# Design review: a minibinder against a Poribacteria VOC domain-containing protein

The target was a VOC domain-containing protein from Poribacteria bacterium.

Target sequence: MEASLWNIGIKVEDLDAEISFFEELGGKLLSRGSRIREDGDHPHALLEFGGTRLFLTPKPVFQDALDHLLMPGLTHAVFEVDDLDEAYQRLTALGTEVLLAPVEISTDFGSRRISFYRSPNGLVFEVMQILESKV

Starting binder: MKKVEDMTFEERQKYLRKIMGNLGKEARAKGNPQFIIIKDIFFEKVQKLDEEKFKETLKELVEKLEETSDLDEIAEWMLEKMREQ

The predicted pose of the binder on its target:
């Protein structure tokens, strides 16, 4: 399975403060947006820093897929693949727990199919396929 | 309460937000995190529909909720609706 690291997810307490901090370090804000939820908009930002992308949000989408509360910090790695259906089949054949089967989303930085998994040893990670990129 | 057909657009929005909140609470209580993620994506996509399609989708959702209380069945229905968009 050929995959590349696309971004790292990060839970933050203060999104504006964290954006400013990484910008002072030479990070580049690629995109800023929000997800529409029934209780209001949940903000996020995508930054380029250290040879990869950082996805910052106060409210990670998959928090409820975990058996513990997320603290501010690194949440998960996100791996890009060319064919998410093939990746899904390989991961399930290995007995990997599926936290979210492939589903299409649109964001401010493009559209993609996403999926979440837990390895047999407890590592939560995301595998996704880019459909359209705006960054 | 009013039928979906008889609601204003604002009333339909408020009703949908109440439904999403209640489903989210149920999914958390039952330990079904996949449902929560799918519900959130569904809600976001429905917000982009025009008023007529929004009304139709809300009617179908209400009918689905009357047919089943199984969150996995509801999630599968939500995924199907999103593919139709």
């Amino acid at each position: 399975m050929e995959a590349s690291l696309w971004n790292i997810g990060i839970k933050v307490e203060d999104l504006d403060a964290e954006i400013s901090f990484f910008e002072e370090l030479g990070g580049k804000l690629l995109s800023r947006g929000s997800r529409i939820r029934e209780d209001g908009d949940h903000p996020h930002a995508l930054l380029e820093f250290g040879g990869t992308r950082l996805f910052l949000t106060p409210k990670p989408v998959f928090q409820d897929a975990l058996d513990h509360l997320l603290m501010p910090g690194l949440t998960h790695a996100v791996f890009e693949v060319d064919d998410l259906d093939e990746a899904y089949q390989r991961l399930t054949a290995l007995g990997t727990e599926v936290l979210l089967a492939p589903v299409e989303i649109s964001t401010d930085f493009g559209s993609r199919r996403i999926s979440f998994y837990r390895s047999p040893n407890g590592l939560v990670f995301e595998v996704m396929q880019i459909l359209e990129s705006k960054v | 309460m009013k039928k979906v057909e008889d609601m204003t657009f604002e009333e339909r929005q408020k009703y949908l937000r109440k439904i999403m909140g209640n489903l989210g609470k149920e999914a958390r209580a039952k330990g079904n995190p996949q449902f929560i993620i799918i519900k959130d994506i569904f809600f976001e996509k429905v917000q982009k529909l025009d008023e007529e399609k929004f009304k139709e989708t809300l009617k179908e959702l209400v009918e689905k909720l009357e047919e089943t209380s199984d969150l996995d069945e509801i999630a599968e229905w939500m995924l199907e609706k999103m593919r139709e968009q």

All structures and binding outcomes here were predicted by computation, and none was measured.

## Helix 2 along the target's strands

The first mutant combined M20L and Q47M and came out level in the prediction with its parent, the starting design. On binder helix 1, Met20 had rested against target Glu38, which leucine only grazed. On helix 2, Met47 lay against target Ile36 as glutamine had, and binder Glu44 and Lys48 joined it there. Small gains and losses may have cancelled, and neither edit was kept.

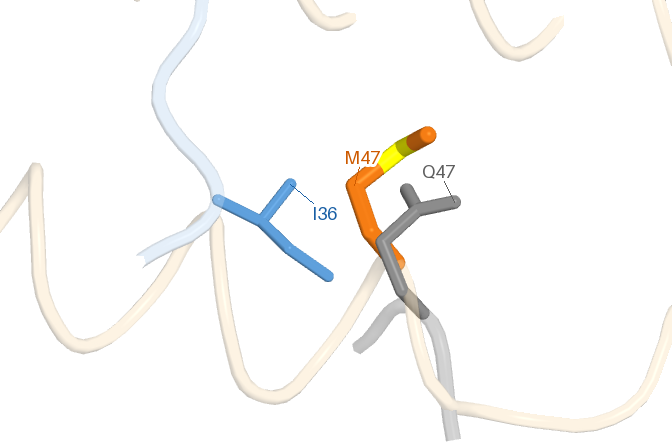
Q47M beside target Ile36, with the old side chain in gray, the new one in orange and the target in blue. The close-ups each come from a single predicted structure, whose polar contacts are dashed; the discussion ignores those that don't recur across predictions.

D40E with F43K came out behind in the prediction and was dropped. Binder Asp40 had formed a salt bridge with target Arg37, while binder Phe43 lay across target Ile36, Arg37 and Glu38. The mutant could not be placed reliably on the target, so its contacts were unknown. A charge at position 43 may have suited that surface poorly, but the longer acid at 40 could also have contributed.

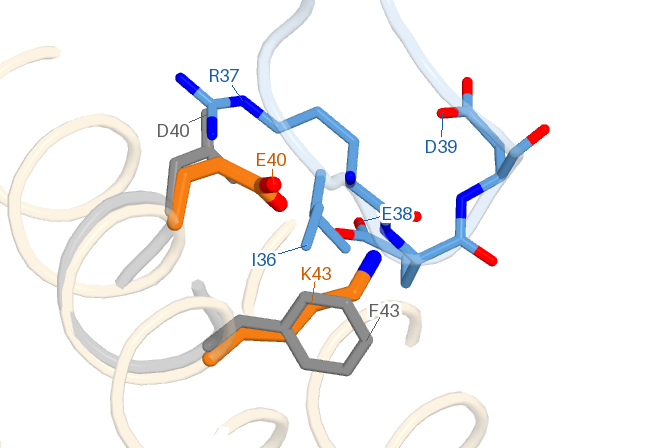
D40E and F43K laid onto the parent's pose, near target Ile36, Arg37 and Glu38.

K45R left the prediction about where it was, and the parent stayed. Binder Lys45 only brushed target Glu104, and arginine, with the same positive charge, did no more. Binder Ile37 lost its contact with target Phe62 at no evident cost.

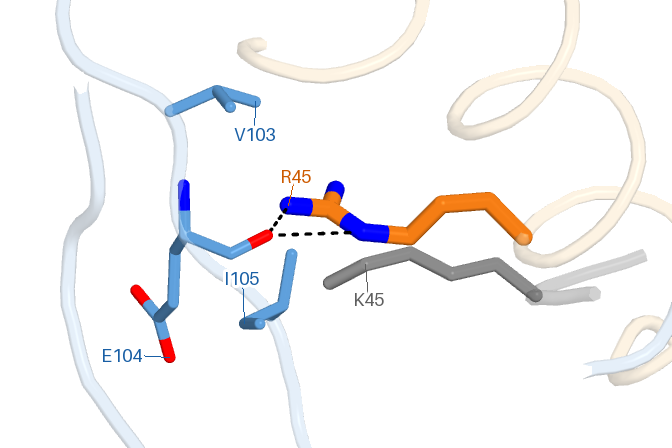
K45R near target Val103, Glu104 and Ile105.

## The hydrophobic patch and its rim

With I37M, the mutant came out far ahead in the prediction and became the parent. Ile37, on binder helix 2, had touched target Val61, Phe62 and Leu100. Methionine gave up Val61, kept the other two and reached target Ala65 and Phe116. Its longer, unbranched side chain probably fitted further into this hydrophobic patch. Nearby, binder Pro33 and Gln34 settled against target Leu99, and binder Arg28 gained a hydrogen bond to the backbone of target Asp64.

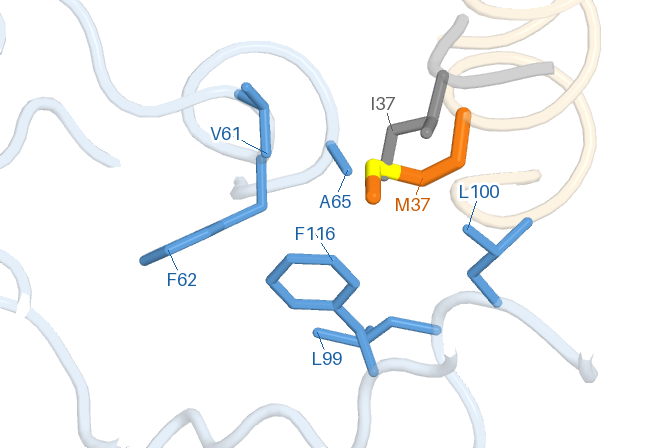
I37M among target Val61, Phe62, Ala65, Leu100 and Phe116.

Pairing P33N with Q34T put the mutant far behind this parent in the prediction. Binder Pro33 had sat against target Ala65 and Leu99, whereas asparagine met target Phe62. Binder Thr34 stayed on Leu99 and added a hydrogen bond to its backbone. However, binder Ile36 came away from target Asp64 and Ala65, and binder Arg28 lost its hydrogen bond. A looser hold on that short target helix may have outweighed the new bond.

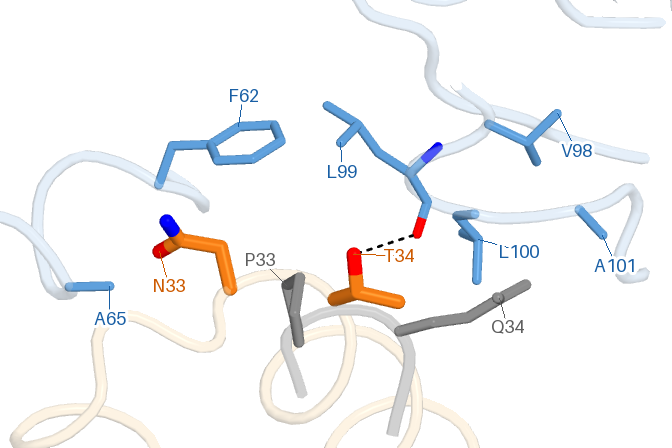
P33N and Q34T near target Phe62, Ala65 and Leu99.

The mutant carrying I41M and Q47E came out behind in the prediction. Binder Met41 kept isoleucine's contacts with target Leu100, Val103 and Ile105 and added Ile114. Binder Glu47 remained on target Ile36, now setting a charge against a nonpolar side chain. Elsewhere, binder Arg28 lost its bond to target Asp64, and binder Pro33 left target Leu99. Either the extra length at 41 or the charge at 47 could have been responsible.

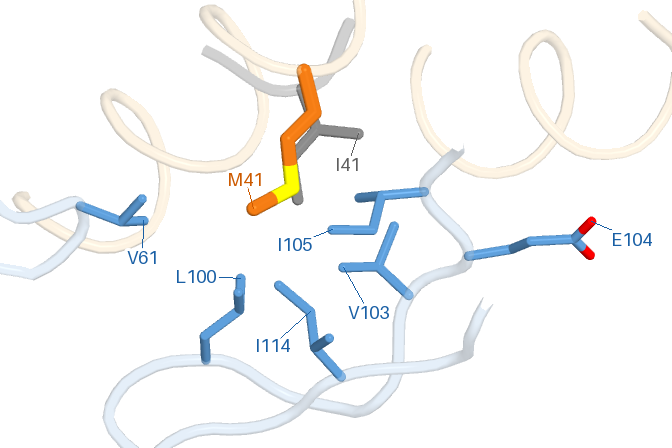
I41M against target Leu100, Val103, Ile105 and Ile114.

On its own, Q34F fell far behind in the prediction. Phenylalanine touched target Leu99 just as binder Gln34 had, but its neighbours lost ground: binder Pro33 parted from Leu99, and binder Met37 from target Ala65. The bulky ring may have crowded the start of helix 2, disturbing existing packing without finding a new partner.

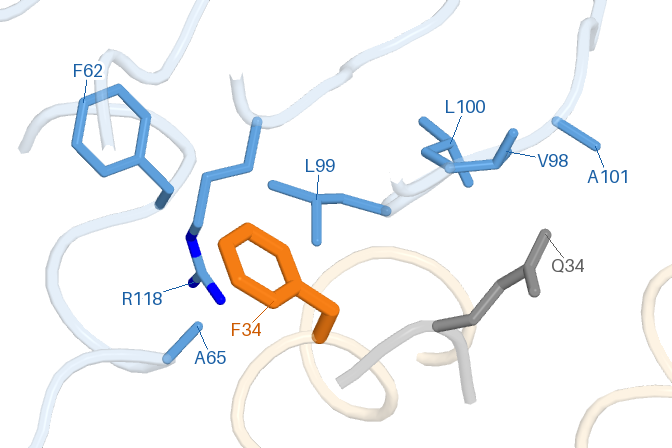
Q34F near target Ala65, Leu99 and Leu100.

R28P and P33H together came out behind the parent in the prediction. Binder Arg28 had donated a hydrogen bond to the backbone of target Asp64, while proline made no lasting contact and may also have strained helix 1. Binder His33 preserved the packing on target Ala65 and Leu99 and bonded to the Ala65 backbone. The contacts pointed more toward R28P as the cost, although the edits were not separated.

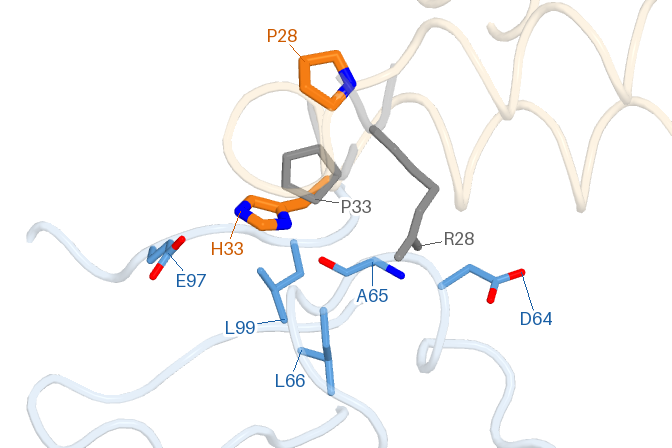
R28P and P33H near target Asp64, Ala65 and Leu99.

## Around target Ile36 and the charged loop

Two conservative edits, F43Y and E44D, left the mutant far behind in the prediction. Binder Tyr43 covered the same target residues as phenylalanine. Binder Asp44 kept glutamate's hydrogen bond to the backbone of target Ile36 but lost its salt bridges to target Arg35 and Arg37, plausibly because it was one carbon shorter. Binder Arg17 and Arg28 each lost a bond to the target backbone too. A cost from the tyrosine hydroxyl could not be excluded.

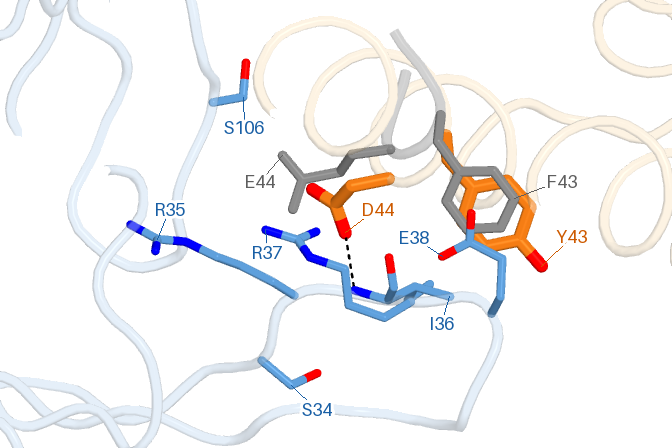
F43Y and E44D along target Arg35, Ile36, Arg37 and Glu38.

I41V with Q47M came out ahead in the prediction, and both edits passed into the new parent. The smaller binder Val41 kept target Val103 but let go of Leu100 and Ile105. Binder Met47 took glutamine's place on target Ile36, where binder Glu44 and Lys48 now also packed, although Glu44 lost its salt bridge to target Arg37. Less bulk at 41 may have let the helix settle toward Ile36. Q47M had brought no gain alongside M20L, but neither edit here was tried alone.

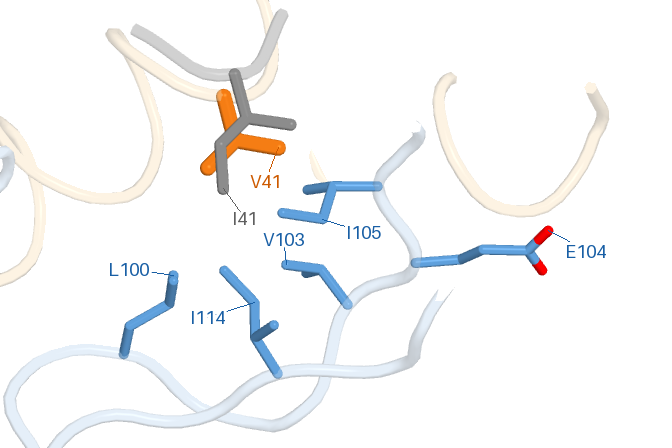
I41V facing target Leu100, Val103 and Ile105.

The prediction placed the K39D and F43L mutant far behind the updated parent. Binder Lys39 had made a salt bridge with target Glu38; aspartate reversed the charge and found no stable partner. Binder Leu43 still reached target Arg37 and Glu38 but no longer Ile36. Binder Arg17 and Met20 also lost contacts with Glu38, suggesting a wider loosening around that residue.

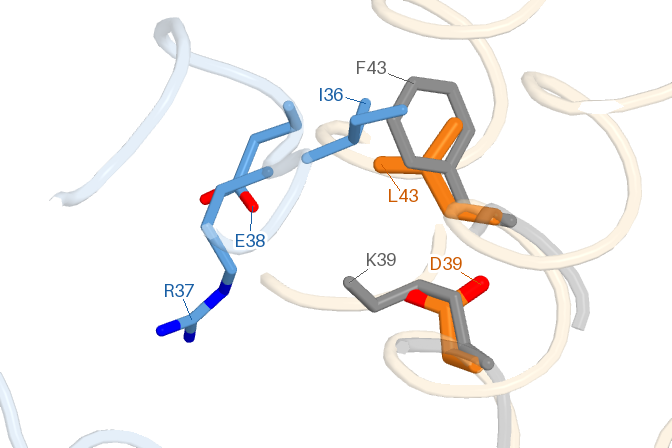
K39D and F43L beside target Ile36, Arg37 and Glu38.

K39L alone also came out far behind in the prediction. Leucine could not replace the salt bridge to target Glu38, and binder Arg17 and Met20 stopped packing against that glutamate. A new salt bridge between binder Arg28 and target Asp64 did not compensate. Removing the lysine was thus costly even without a charge reversal, perhaps because it held Glu38 where helix 1 could meet it.

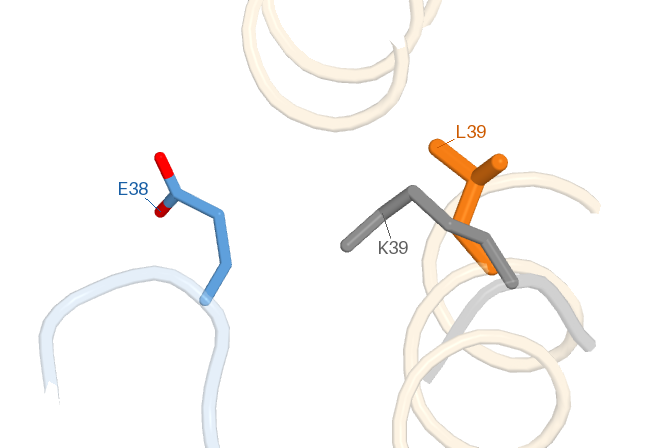
K39L opposite target Glu38.

The M20N mutant came out behind in the prediction. Asparagine touched target Glu38 as binder Met20 had, so the contacts did not explain the result. Since leucine had been tolerated in a paired edit, the position may have preferred a nonpolar side chain, or one better suited to a helix.

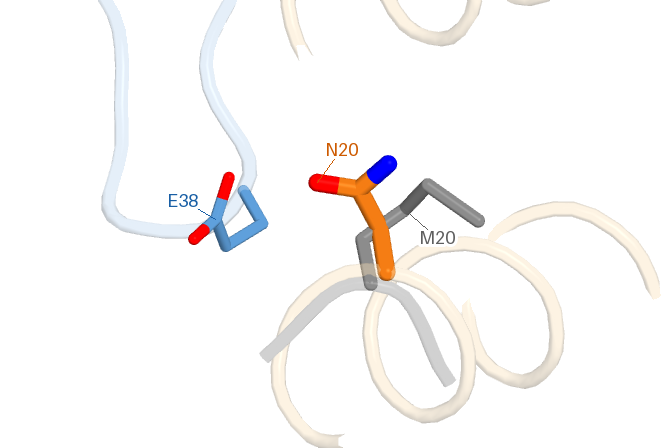
M20N next to target Glu38.

F43E sent the mutant far behind in the prediction. Binder Phe43 had spanned target Ile36, Arg37 and Glu38, and with glutamate no dependable binding arrangement emerged. Lost nonpolar surface and repulsion from Glu38 were both plausible causes. Together with the earlier mutant containing F43K, this suggested that charge of either sign sat poorly here.

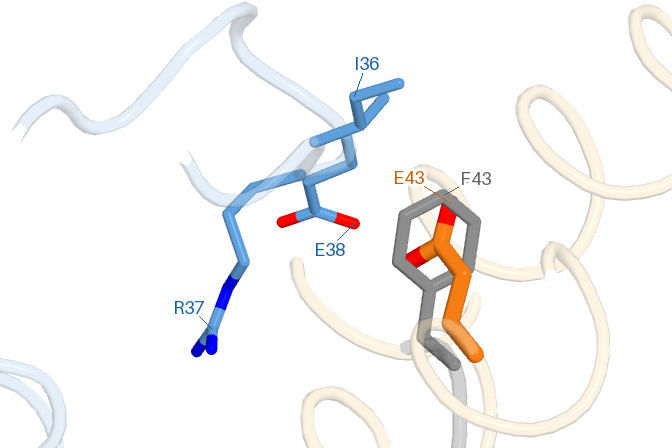
F43E with target Ile36, Arg37 and Glu38.

## Helix 2 and its flanking helices

Combining R28H and P33W left the mutant behind in the prediction. Binder Arg28 only skimmed target Asp64 in this parent, while histidine bonded to the backbone of target Leu66. Binder Trp33 kept proline's contacts with target Ala65 and Leu99 and added Leu66. In exchange, binder Gln34 and Lys48 lost hydrogen bonds to the backbones of target Val98 and Ser106, respectively. Proline may have helped shape the start of helix 2, as every mutant replacing it trailed, though always with a second edit present.

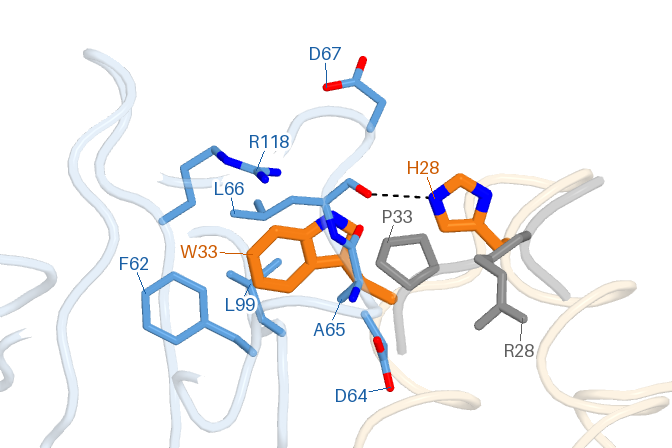
R28H and P33W near target Asp64, Ala65, Leu66 and Leu99.

D40V with F43V came out about even with the parent in the prediction and was not adopted. Binder Val40 gave up the salt bridge to target Arg37 but still packed there and reached target Val61. The edit also removed a negative charge close to target Glu38 and Asp64. Binder Val43 retained only target Glu38, while binder Glu44 left target Ile36 and regained its bridge to Arg37. Reduced repulsion may have offset the lost packing; in this pairing, at least, the aromatic ring was dispensable.

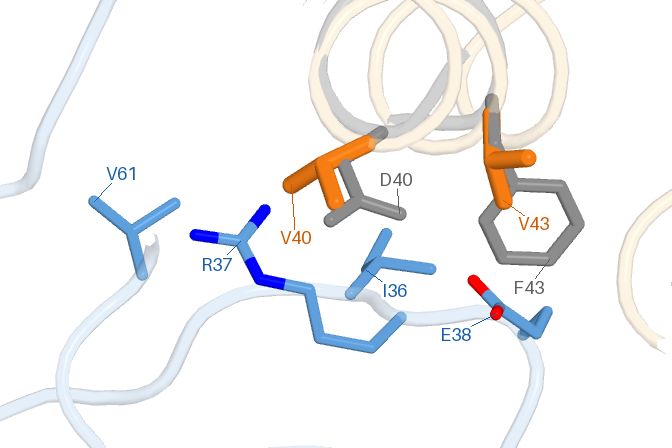
D40V and F43V near target Ile36, Arg37, Glu38 and Val61.

L79I, on binder helix 4, made no clear difference to the prediction, so the parent stood. Binder Leu79 had made only glancing contact with target Val103, and isoleucine made none that persisted. Binder Met82 met Val103 instead, possibly making up for that small loss.

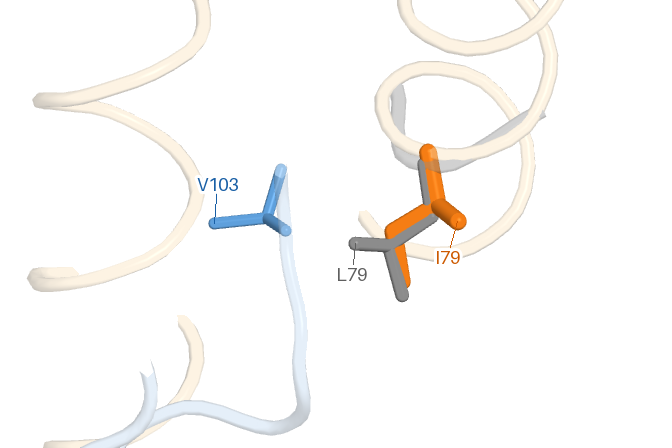
L79I near target Val103.

The mutant with Q34F and K39Y came out far behind in the prediction. Binder Phe34 kept target Leu99 and reached Ala65 and Arg118, but lacked glutamine's hydrogen bond to the backbone of target Val98. Binder Tyr39 lost the salt bridge to target Glu38, and binder Arg17 stopped packing there. Single edits at both positions had already been costly, so each probably contributed.

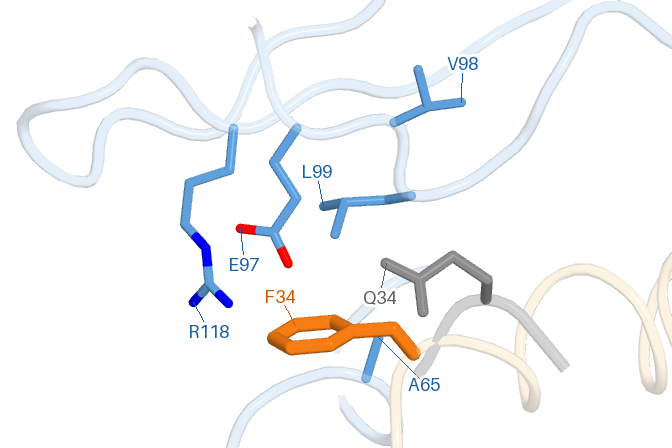
Q34F among target Ala65, Val98, Leu99 and Arg118.

F35L and I38T together came out ahead in the prediction and were kept. Neither phenylalanine nor leucine at binder position 35 held a contact with the target, and binder Thr38 merely brushed target Leu100, as isoleucine had. The changes lay elsewhere: binder Met37 gained target Val61, binder Val41 gained target Leu100, and binder Asp40 made a backbone hydrogen bond with target Arg37, while binder Gln34 lost its bond to target Val98. The smaller side chains may have acted indirectly, adjusting how helix 2 sat.

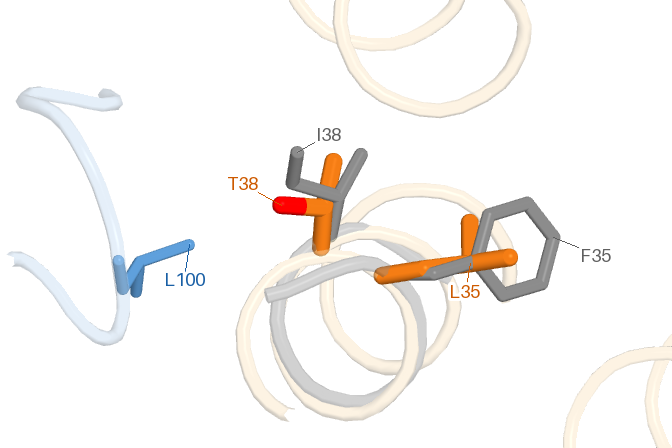
F35L and I38T near target Leu100.

## The whole interface

The best design carried F35L, I37M, I38T, I41V and Q47M. It came out far ahead of the starting design in the prediction, with a confidently modelled interface.

Final binder: MKKVEDMTFEERQKYLRKIMGNLGKEARAKGNPQLIMTKDVFFEKVMKLDEEKFKETLKELVEKLEETSDLDEIAEWMLEKMREQ

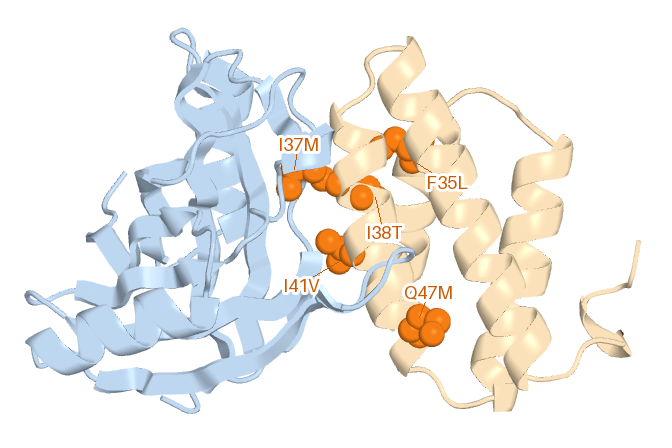
The final complex, with the target in pale blue, the binder in pale orange and side chains that differ from the start as orange spheres.

The predictions favored a binder whose helix 2 linked the target's hydrophobic patch to its charged loop. On the patch, the clearest gain came from a long, flexible, nonpolar side chain, binder Met37, reaching target Phe62, Leu100 and Phe116. At the rim, binder Arg28, Pro33 and Gln34 were best left in place. A small Val41 with a nonpolar Met47, and Leu35 with Thr38, were favored on the binder as pairs, with no evidence for dividing the credit.

At the loop, the predictions favored a positive binder Lys39 against target Glu38, supported by binder Arg17 and a nonpolar residue at 20. They also appeared to favor the reach of binder Glu44 toward target Arg35, and an uncharged, nonpolar residue at 43, where valine was tolerated alongside D40V. The binder changes to avoid were replacing Lys39 and introducing Phe34, Asn20 or Glu43. On the weaker evidence of paired edits, the predictions also argued against replacing Pro33 or Arg28, shortening Glu44, introducing Lys43, or combining Met41 with Glu47.